An arginine on a strand of the target, a Bacillaceae PemK/MazF family toxin from a type II toxin-antitoxin system, meets acidic side chains from both halves of the starting antibody Fv. The heavy chain covers nearby strands, and the light chain rests against a helix.

Target: MEKESQISNNDSQNEKELPFLPIGTIVNARLEFKHIETGESIQSRPRPVLVLRDYGDGAVKIATITSRIEKKHVQEYGHLLEKSEEYGLKKKSAVLCTRFNIGVLAKENLSEPYAHVPFTEMKKILEKAEALNKKEHGLQIRLVSELER

Starting Fv: VH: EVQLQESGPSLVKPSQTLSLTCSVTGDSVSSDDWSWIRKFPGNKLEYMGYIILNDFTSYHPSLKSRISITRDTSKNQYYLQLNSVTTEDTATYYCASDDGEVWGAGTTVTVSS VL: DIVLTQSPATLSVTPGDSVSLSCRASQSVSWVLHWYQQKSHESPRLLIKYLEMLVSGIPSRFSGSGSGTDFTLSINSVETEDFGMYFCQQDGIGPETFGGGTKLEIK

This is the structural model for those sequences.
């Protein structure tokens, strides 16, 4: 596989560019949630997220990853990462595939990548997300009491 | 079943702003990601940009200085605004779900003096 | 921008033939490549997403394959309703881009 070369002279704006993050990349990020009773933003501890798309303009679409695999909604709406340890995850974890658990983050706020989920597993994740999206027609709202991750 | 319908002017003068509306039925505009695509004479397709969850937008770099995509959940619509148009913006404009599974019928916009 | 080069520009076939349409990317888009069909006076119709995932309602005679930079749409036993334009699209690297298209025509 040949390395792509970049011609920096034609990019006269030479600002420091963040690396491209392929779909399937795992990074850490702080997530923000809105408290439904007060409207205040609640910021998570840094936690693993799965890159679904690098938009190329400094924004990245992600899905959340949780180790709370005993929770009923994680068992129903998550894709269990059987190889979690190979992906640098300290605990057995799942990708949450519902729209509520998919968001967009600024790429500059992400950690360096540390793992990559291969296509064969990504296909299963995307298939589950599509199936759940059709079931979620009419929108589901997570309650504040279920924010523990 | 989700349906999309474009509306707006069919003729716009150079230097003016092109404004198009996409009306969404059968789904909430807030529950999915939505895009604008255009097809030039000669069958060339261009992905113009989209609006996704949390109203984050992403635009083709060549359009970034003059494009805006917004949505209004109360009307169940999303919008394209393209400033400072030229004859090179003559195209058929489509609204679509960002996953590409649902498309409007398209609306042809001619930019001429 | 990622350039997608489709070949051939036009492919003339008889119904019942099996065909392959090529899409080549200027750099790797991994497996994030999609295929659309567009008939005259219609909107594009998504056939295949993410390399090989057949969209619900699309006939199984359509299939996708390839990787990285070289992708193929295959139609096993072309039917009369299959004639029209075919476009590949990538969204693995922004901005999203379309190929120039292949026209599939009778004869």
């Amino acid at each position: 596989m040949e390395k792509e070369s970049q011609i920096s002279n034609n990019d006269s704006q030479n600002e420091k560019e963040l690396p491209f993050l392929p779909i399937g990349t795992i990074v850490n990020a702080r997530l923000e949630f809105k408290h439904i009773e007060t409207g205040e933003s609640i910021q998570s501890r840094p936690r693993p997220v799965l890159v679904l798309r690098d938009y190329g303009d400094g924004a990245v679409k992600i899905a959340t990853i949780t180790s709370r695999i005993e929770k009923k909604h994680v068992q129903e709406y998550g894709h269990l990462l059987e190889k979690s340890e190979e992906y640098g995850l300290k605990k057995k974890s799942a990708v949450l595939c519902t729209r509520f658990n998919i968001g967009v983050l600024a790429k500059e706020n992400l950690s360096e990548p540390y793992a990559h989920v291969p296509f064969t597993e990504m296909k299963k994740i995307l298939e589950k997300a599509e199936a759940l999206n059709k079931k979620e027609h009419g929108l589901q709202i997570r309650l504040v009491s279920e924010l523990e991750r | 079943e989700v349906q999309l319908q474009e509306s707006g002017p069919s003729l716009v003068k150079p230097s003016q702003t092109l404004s198009l509306t996409c009306s969404v039925t059968g789904d909430s505009v807030s529950s999915d990601d939505w895009s604008w695509i255009r097809k030039f004479p000669g069958n060339k397709l261009e992905y113009m940009g989209y609006i996704i969850l949390n109203d984050f937008t992403s635009y083709h770099p060549s359009l970034k200085s003059r494009i805006s995509i917004t949505r209004d959940t109360s009307k169940n619509q999303y919008y394209l605004q393209l400033n400072s148009v030229t004859t090179e913006d003559t195209a058929t404009y489509y609204c679509a779900s960002d996953d590409g599974e649902v498309w409007g019928a398209g609306t042809t916009v001619t930019v001429s003096s | 921008d990622i350039v997608l080069t489709q070949s051939p520009a036009t492919l003339s076939v008889t119904p019942g033939d099996s065909v392959s349409l090529s899409c080549r990317a200027s750099q790797s888009v991994s497996w994030v490549l999609h295929w659309y069909q567009q008939k005259s006076h219609e909107s594009p119709r998504l056939l295949i997403k993410y390399l090989e995932m057949l969209v619900s309602g699309i006939p199984s005679r359509f299939s996708g394959s390839g990787s990285g930079t070289d992708f193929t749409l295959s139609i096993n036993s072309v039917e009369t309703e299959d004639f029209g334009m075919y476009f590949c699209q990538q969204d693995g690297i922004g901005p999203e881009t379309f190929g120039g298209g292949t026209k599939l025509e009778i004869k």

The structures and every effect on binding are a prediction model's judgments, not measurements. Antibody residues are marked heavy or light, and unmarked residues are the target's. Numbering is sequential along each chain.

## Heavy 31 and 101, light 50

Heavy Ser31 makes a backbone hydrogen bond to Arg99, heavy Glu101 lies near like-charged Glu130, and light Tyr50 touches Leu126. What does heavy S31F/E101T with light Y50L do?

Predicted binding is far weaker. The model cannot place this mutant reliably, so its contacts cannot identify a culprit.

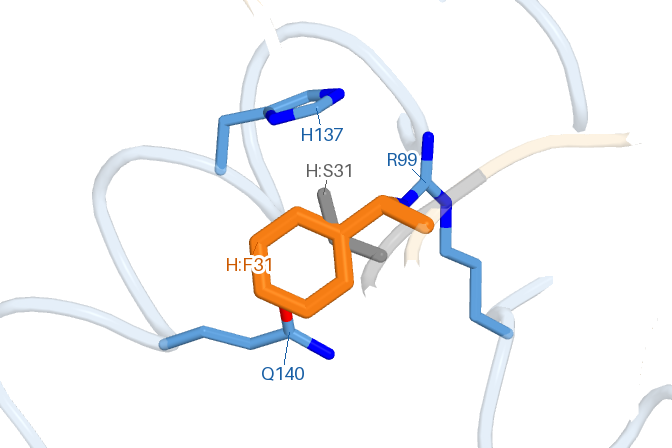
Heavy S31F near Arg99, His137 and Gln140, with the old side chain gray, the new one orange and target residues blue. These views use one predicted model apiece and draw its polar contacts as dashes; the text counts only contacts that most of the models share.

## Leucine at light 31

In CDR-L1, light Trp31 lies against Ile23, Phe119, Met122 and Leu126. How does light W31L fare?

The mutant is far less likely to bind, by the model, and has no dependable pose. This hydrophobic patch may need a broad aromatic ring.

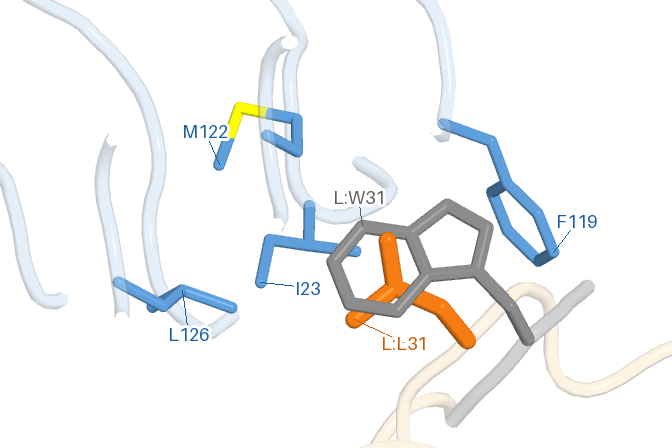
Light W31L with Ile23, Phe119, Met122 and Leu126.

## Heavy 26, 53 and 56

Heavy Gly26 grazes His137, heavy Leu53 grazes Ile102, and heavy Phe56 rests on Ala59 and Val104. What follows from heavy G26Y/L53Y/F56Y?

The modelled interface deteriorates sharply, leaving the pose uncertain. Added bulk or a buried hydroxyl could be responsible.

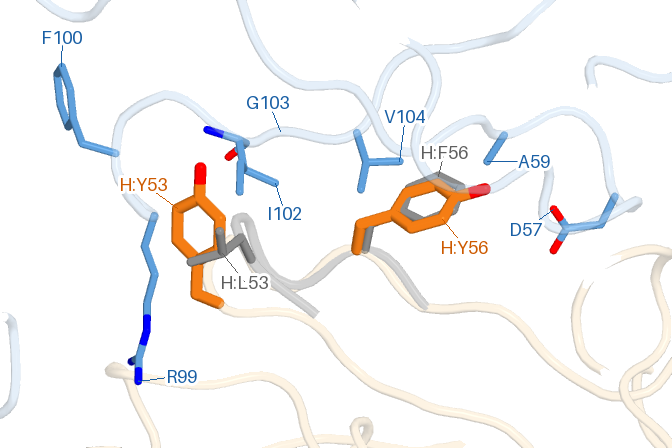
Heavy L53Y/F56Y, laid onto the earlier pose, near Ala59, Ile102 and Val104.

## Heavy 33

Heavy Asp33 in CDR-H1 forms a salt bridge with Lys61. What happens when heavy D33N removes its charge?

Predicted binding is far stronger, and this becomes the best design so far. Heavy Asn33 hydrogen-bonds to Tyr55, heavy Asp98 now pairs with Lys61 as well as Arg53, and heavy Asp27 pairs with Arg99. A neutral amide may relieve crowding among the antibody's acids.

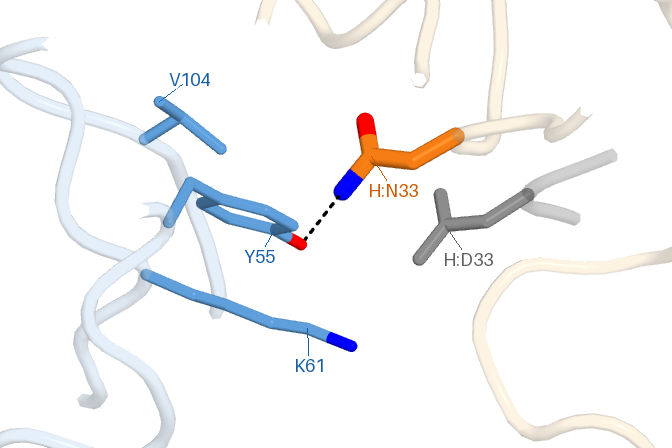
Heavy D33N with Tyr55, Lys61 and Val104.

## Heavy 98, light 92 and 94

Heavy Asp98 in CDR-H3 engages Arg53, Lys61 and Tyr55, while light Gly92 and light Gly94 in CDR-L3 only brush Phe20. What comes of heavy D98E with light G92F/G94A?

The modelled interface improves, and all three substitutions carry forward. Heavy Glu98 keeps those partners, light Phe92 covers Phe20 and Pro22, and light Ala94 skims Tyr55 and Gly56. The new hydrophobic packing plausibly helps, though its contribution is not isolated.

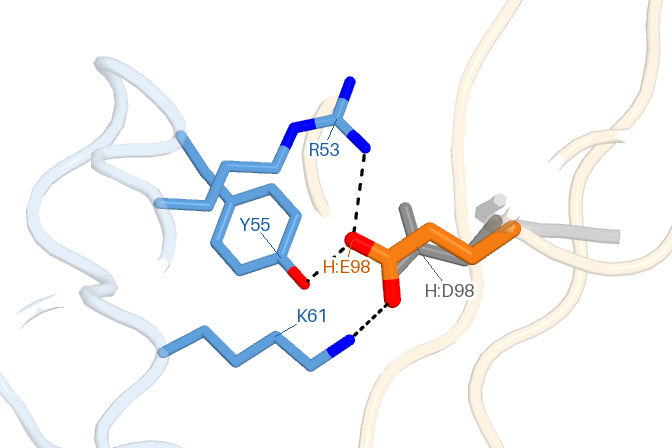
Heavy D98E with Arg53, Tyr55 and Lys61.

## Heavy 58 and 101, light 50

Heavy Ser58 hydrogen-bonds to Asp57 and the Tyr55 backbone, heavy Glu101 neighbors Glu130, and light Tyr50 contacts Leu126. How does heavy S58M/E101L with light Y50I compare?

Binding is far less likely, by the model. Heavy Met58 touches Asp57 without those hydrogen bonds, heavy Leu101 hardly reaches Glu130, and light Ile50 meets Phe119 and Leu126. Losing the light-chain ring or the serine's bonds may be costly.

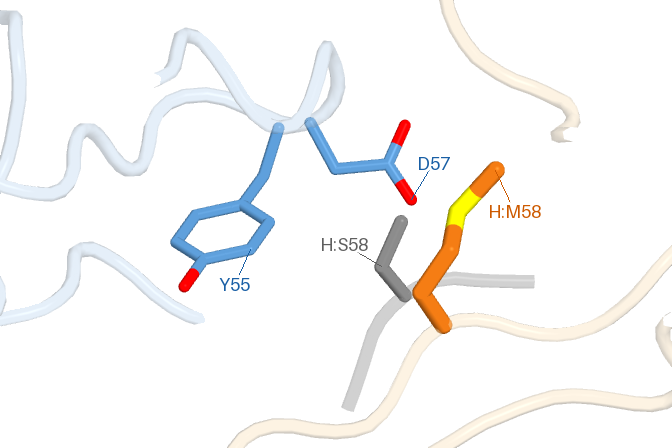
Heavy S58M with Tyr55 and Asp57.

## Heavy 31 and 101, light 93

Heavy Ser31 bonds to Arg99, heavy Glu101 faces Glu130, and light Ile93 leans on Phe20. Does heavy S31Y/E101R with light I93D make a difference?

Predicted binding is about level, so the mutant is set aside. Heavy Tyr31 and light Asp93 keep the old contacts. Heavy Arg101 pairs with Glu130 but approaches Lys134, perhaps trading one repulsion for another.

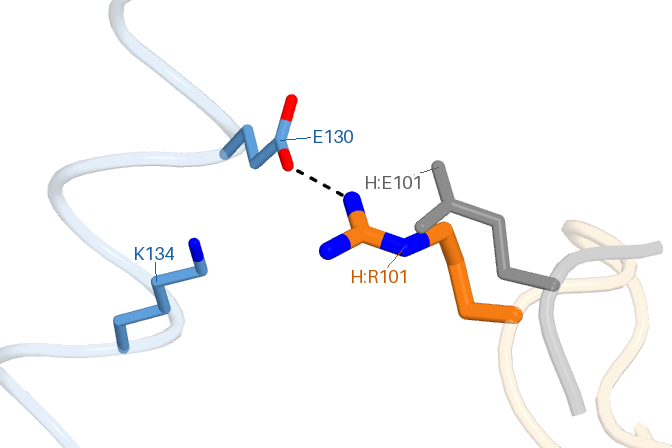
Heavy E101R with Glu130 and Lys134.

## Heavy 31

Heavy Ser31 holds Arg99 by a backbone hydrogen bond. What does heavy S31N do alone?

The mutant is about as likely to bind, by the model, and is not kept. The asparagine lies against Arg99, apparently an even exchange.

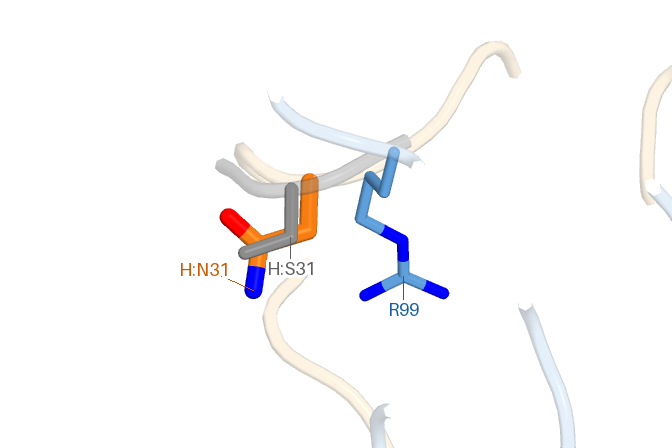
Heavy S31N beside Arg99.

## Tyrosine at light 31

Light Trp31 still spans Ile23, Phe119, Met122 and Leu126. What about light W31Y?

The modelled interface holds steady, and tryptophan stays. Tyrosine covers only Ile23 and Phe119, which, given the leucine result, suggests that a ring matters more than reach.

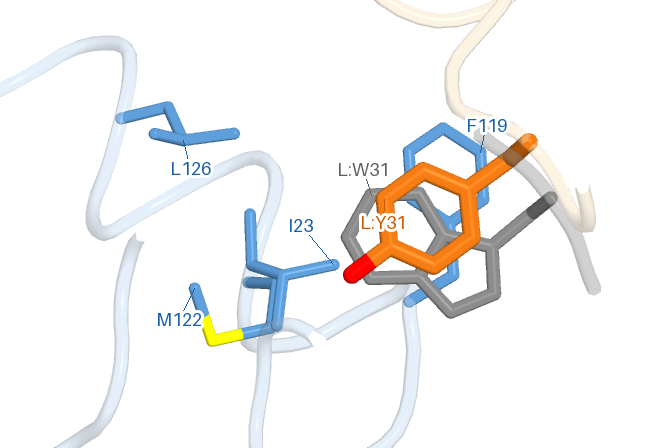
Light W31Y with Ile23, Phe119, Met122 and Leu126.

## Heavy 27, 57 and 58

Heavy Asp27 pairs with Arg99, heavy Thr57 grazes Asp57, and heavy Ser58 bonds to Tyr55 and Asp57. Where does heavy D27N/T57I/S58L lead?

Predicted binding hardly moves, and nothing carries forward. Heavy Asn27 and heavy Ile57 make no lasting contact, while heavy Leu58 rests against Tyr55 and Asp57. The lost polar bonds seem dispensable here.

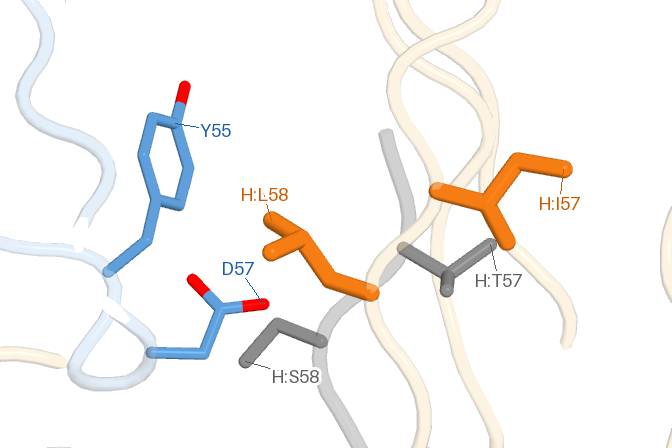
Heavy T57I/S58L with Tyr55 and Asp57.

## Light 32

Light Val32 scarcely reaches Ile23. What does the longer side chain of light V32M bring?

Predicted binding is weaker. Methionine does settle against Ile23, so the contacts do not explain the loss.

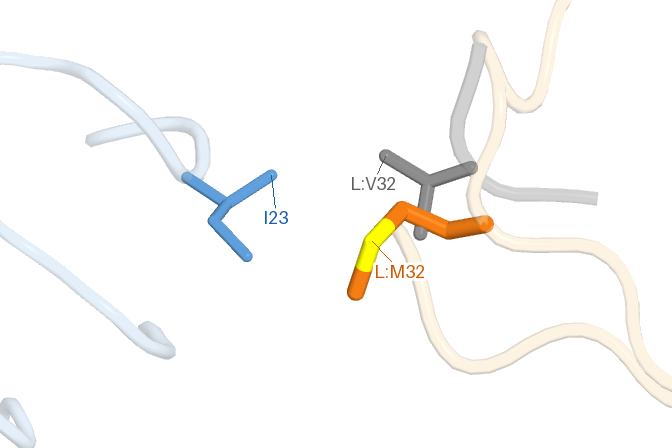
Light V32M beside Ile23.

## Light 32, 52 and 56

Light Glu52 touches Phe119 and pairs with Lys123, while light Val32 skims Ile23 and light Ser56 skims Lys134. How does light V32L/E52W/S56Y do?

The modelled interface deteriorates. Light Leu32 contacts Ile23, light Tyr56 contacts Lys134, and light Trp52 spans Phe119, Lys123 and Glu127, hydrogen-bonding to the last. Losing the salt bridge and some neighboring packing may outweigh these gains.

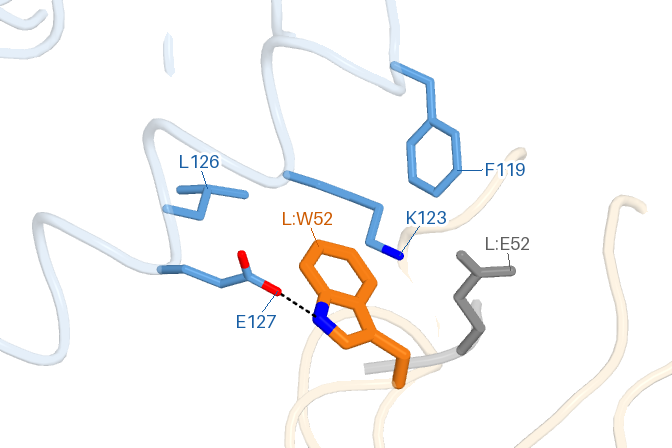
Light E52W with Phe119, Lys123, Leu126 and Glu127.

## Heavy 52, 58 and 98

Heavy Ile52 sits on Tyr55 and Val104, heavy Ser58 bonds to Tyr55 and Asp57, and heavy Glu98 bridges Arg53 and Lys61. What results from heavy I52M/S58R/E98W?

By the model, this mutant is far less likely to bind. The pose shifts, heavy Met52 misses Val104, and heavy Arg58 pairs with Asp57. Heavy Trp98 lies against Arg53 and Tyr55 but cannot balance the positive charges, a likely though unproven cause.

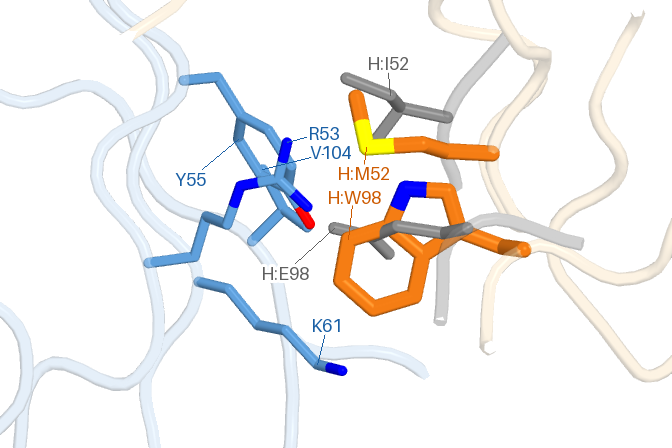
Heavy I52M/E98W with Arg53, Tyr55, Lys61 and Val104.

## Heavy 31 and 52, light 31

Heavy Ser31 bonds to Arg99, heavy Ile52 touches Tyr55 and Val104, and light Trp31 covers the patch around Phe119. What does heavy S31N/I52L with light W31Y give?

Predicted binding is stronger, making this the best design so far. Heavy Asn31 both bonds to and lies against Arg99, heavy Leu52 keeps Tyr55 and Val104, and light Tyr31 covers Ile23 and Phe119. Heavy Leu53 also gains Gly103. The other two substitutions are neutral singly, so the gain probably comes from heavy I52L or the combination.

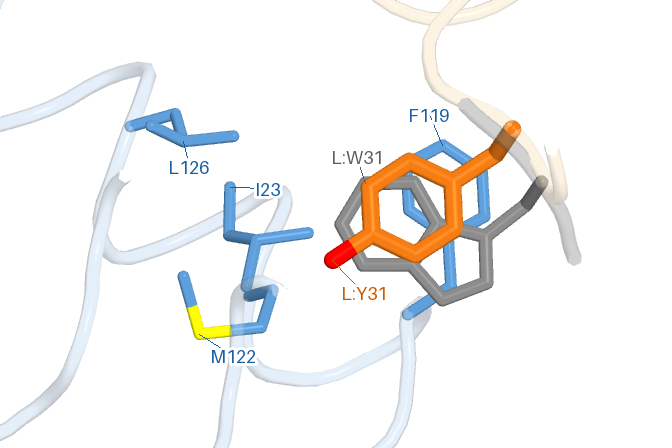
Light W31Y in this combination, with Ile23, Phe119, Met122 and Leu126.

## Heavy 50 and 56, light 94

Heavy Tyr50 hydrogen-bonds to Arg53, heavy Phe56 covers Ala59 and Val104 through Ala106, and light Ala94 brushes Tyr55 and Gly56. Does heavy Y50I/F56M with light A94G matter?

The modelled interface is about as good, and the mutant is not adopted. Heavy Ile50 meets Tyr55, heavy Met56 retains Ala59 and Ala106, and light Gly94 has no stable contact. Nonaromatic packing apparently suffices here.

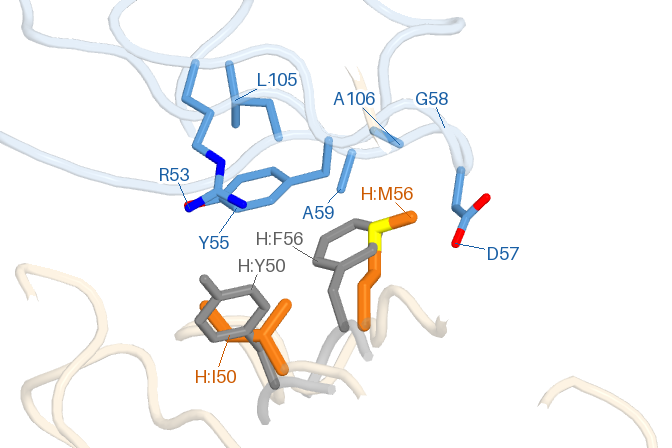
Heavy Y50I/F56M with Arg53, Tyr55, Ala59 and Ala106.

## Heavy 53

Heavy Leu53 in CDR-H2 lies on Gly103 and Val104. What is the effect of heavy L53T?

Predicted binding is essentially unchanged, and leucine stays. Threonine only grazes Val104, suggesting that this packing contributes little.

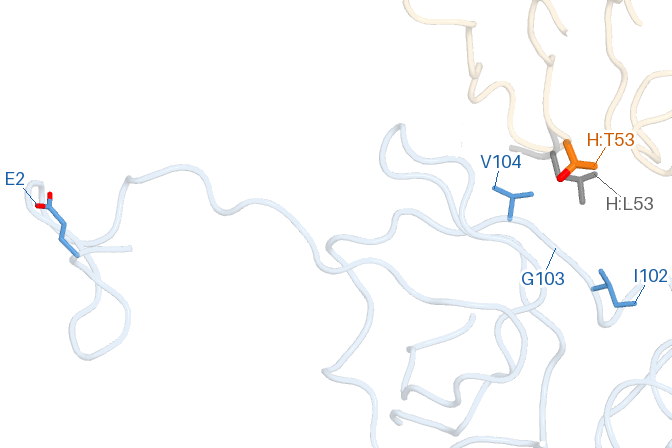
Heavy L53T with Ile102, Gly103 and Val104.

## What the target wants

The best design overall carries heavy S31N/D33N/I52L/D98E and light W31Y/G92F/G94A. Its interface is confidently modelled, and its predicted binding is far stronger than the starting Fv's.

Final Fv: VH: EVQLQESGPSLVKPSQTLSLTCSVTGDSVSNDNWSWIRKFPGNKLEYMGYILLNDFTSYHPSLKSRISITRDTSKNQYYLQLNSVTTEDTATYYCASEDGEVWGAGTTVTVSS VL: DIVLTQSPATLSVTPGDSVSLSCRASQSVSYVLHWYQQKSHESPRLLIKYLEMLVSGIPSRFSGSGSGTDFTLSINSVETEDFGMYFCQQDFIAPETFGGGTKLEIK

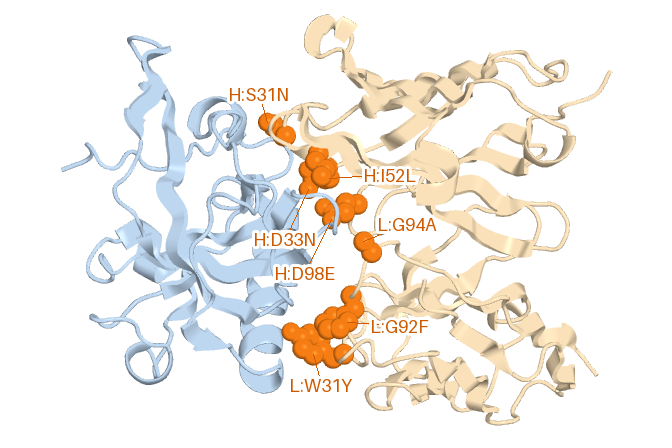
The final complex, with the target pale blue, the antibody pale orange and substituted side chains as orange spheres.

The predictions favor acids around Arg53 and Lys61, supplied by heavy Glu98, light Asp91 and light Glu96, but a neutral amide at heavy 33 facing Tyr55. They also favor an aromatic ring at light 31 against Ile23 and Phe119. The preferred combinations put leucine at heavy 52 on Tyr55 and Val104, and phenylalanine at light 92 on Phe20 and Pro22.

By the model, leucine at light 31 and larger residues at light 32 are best avoided. Replacing light Tyr50 or removing the charge at heavy 98 or light 52 also looks risky, though that evidence comes only from combined substitutions.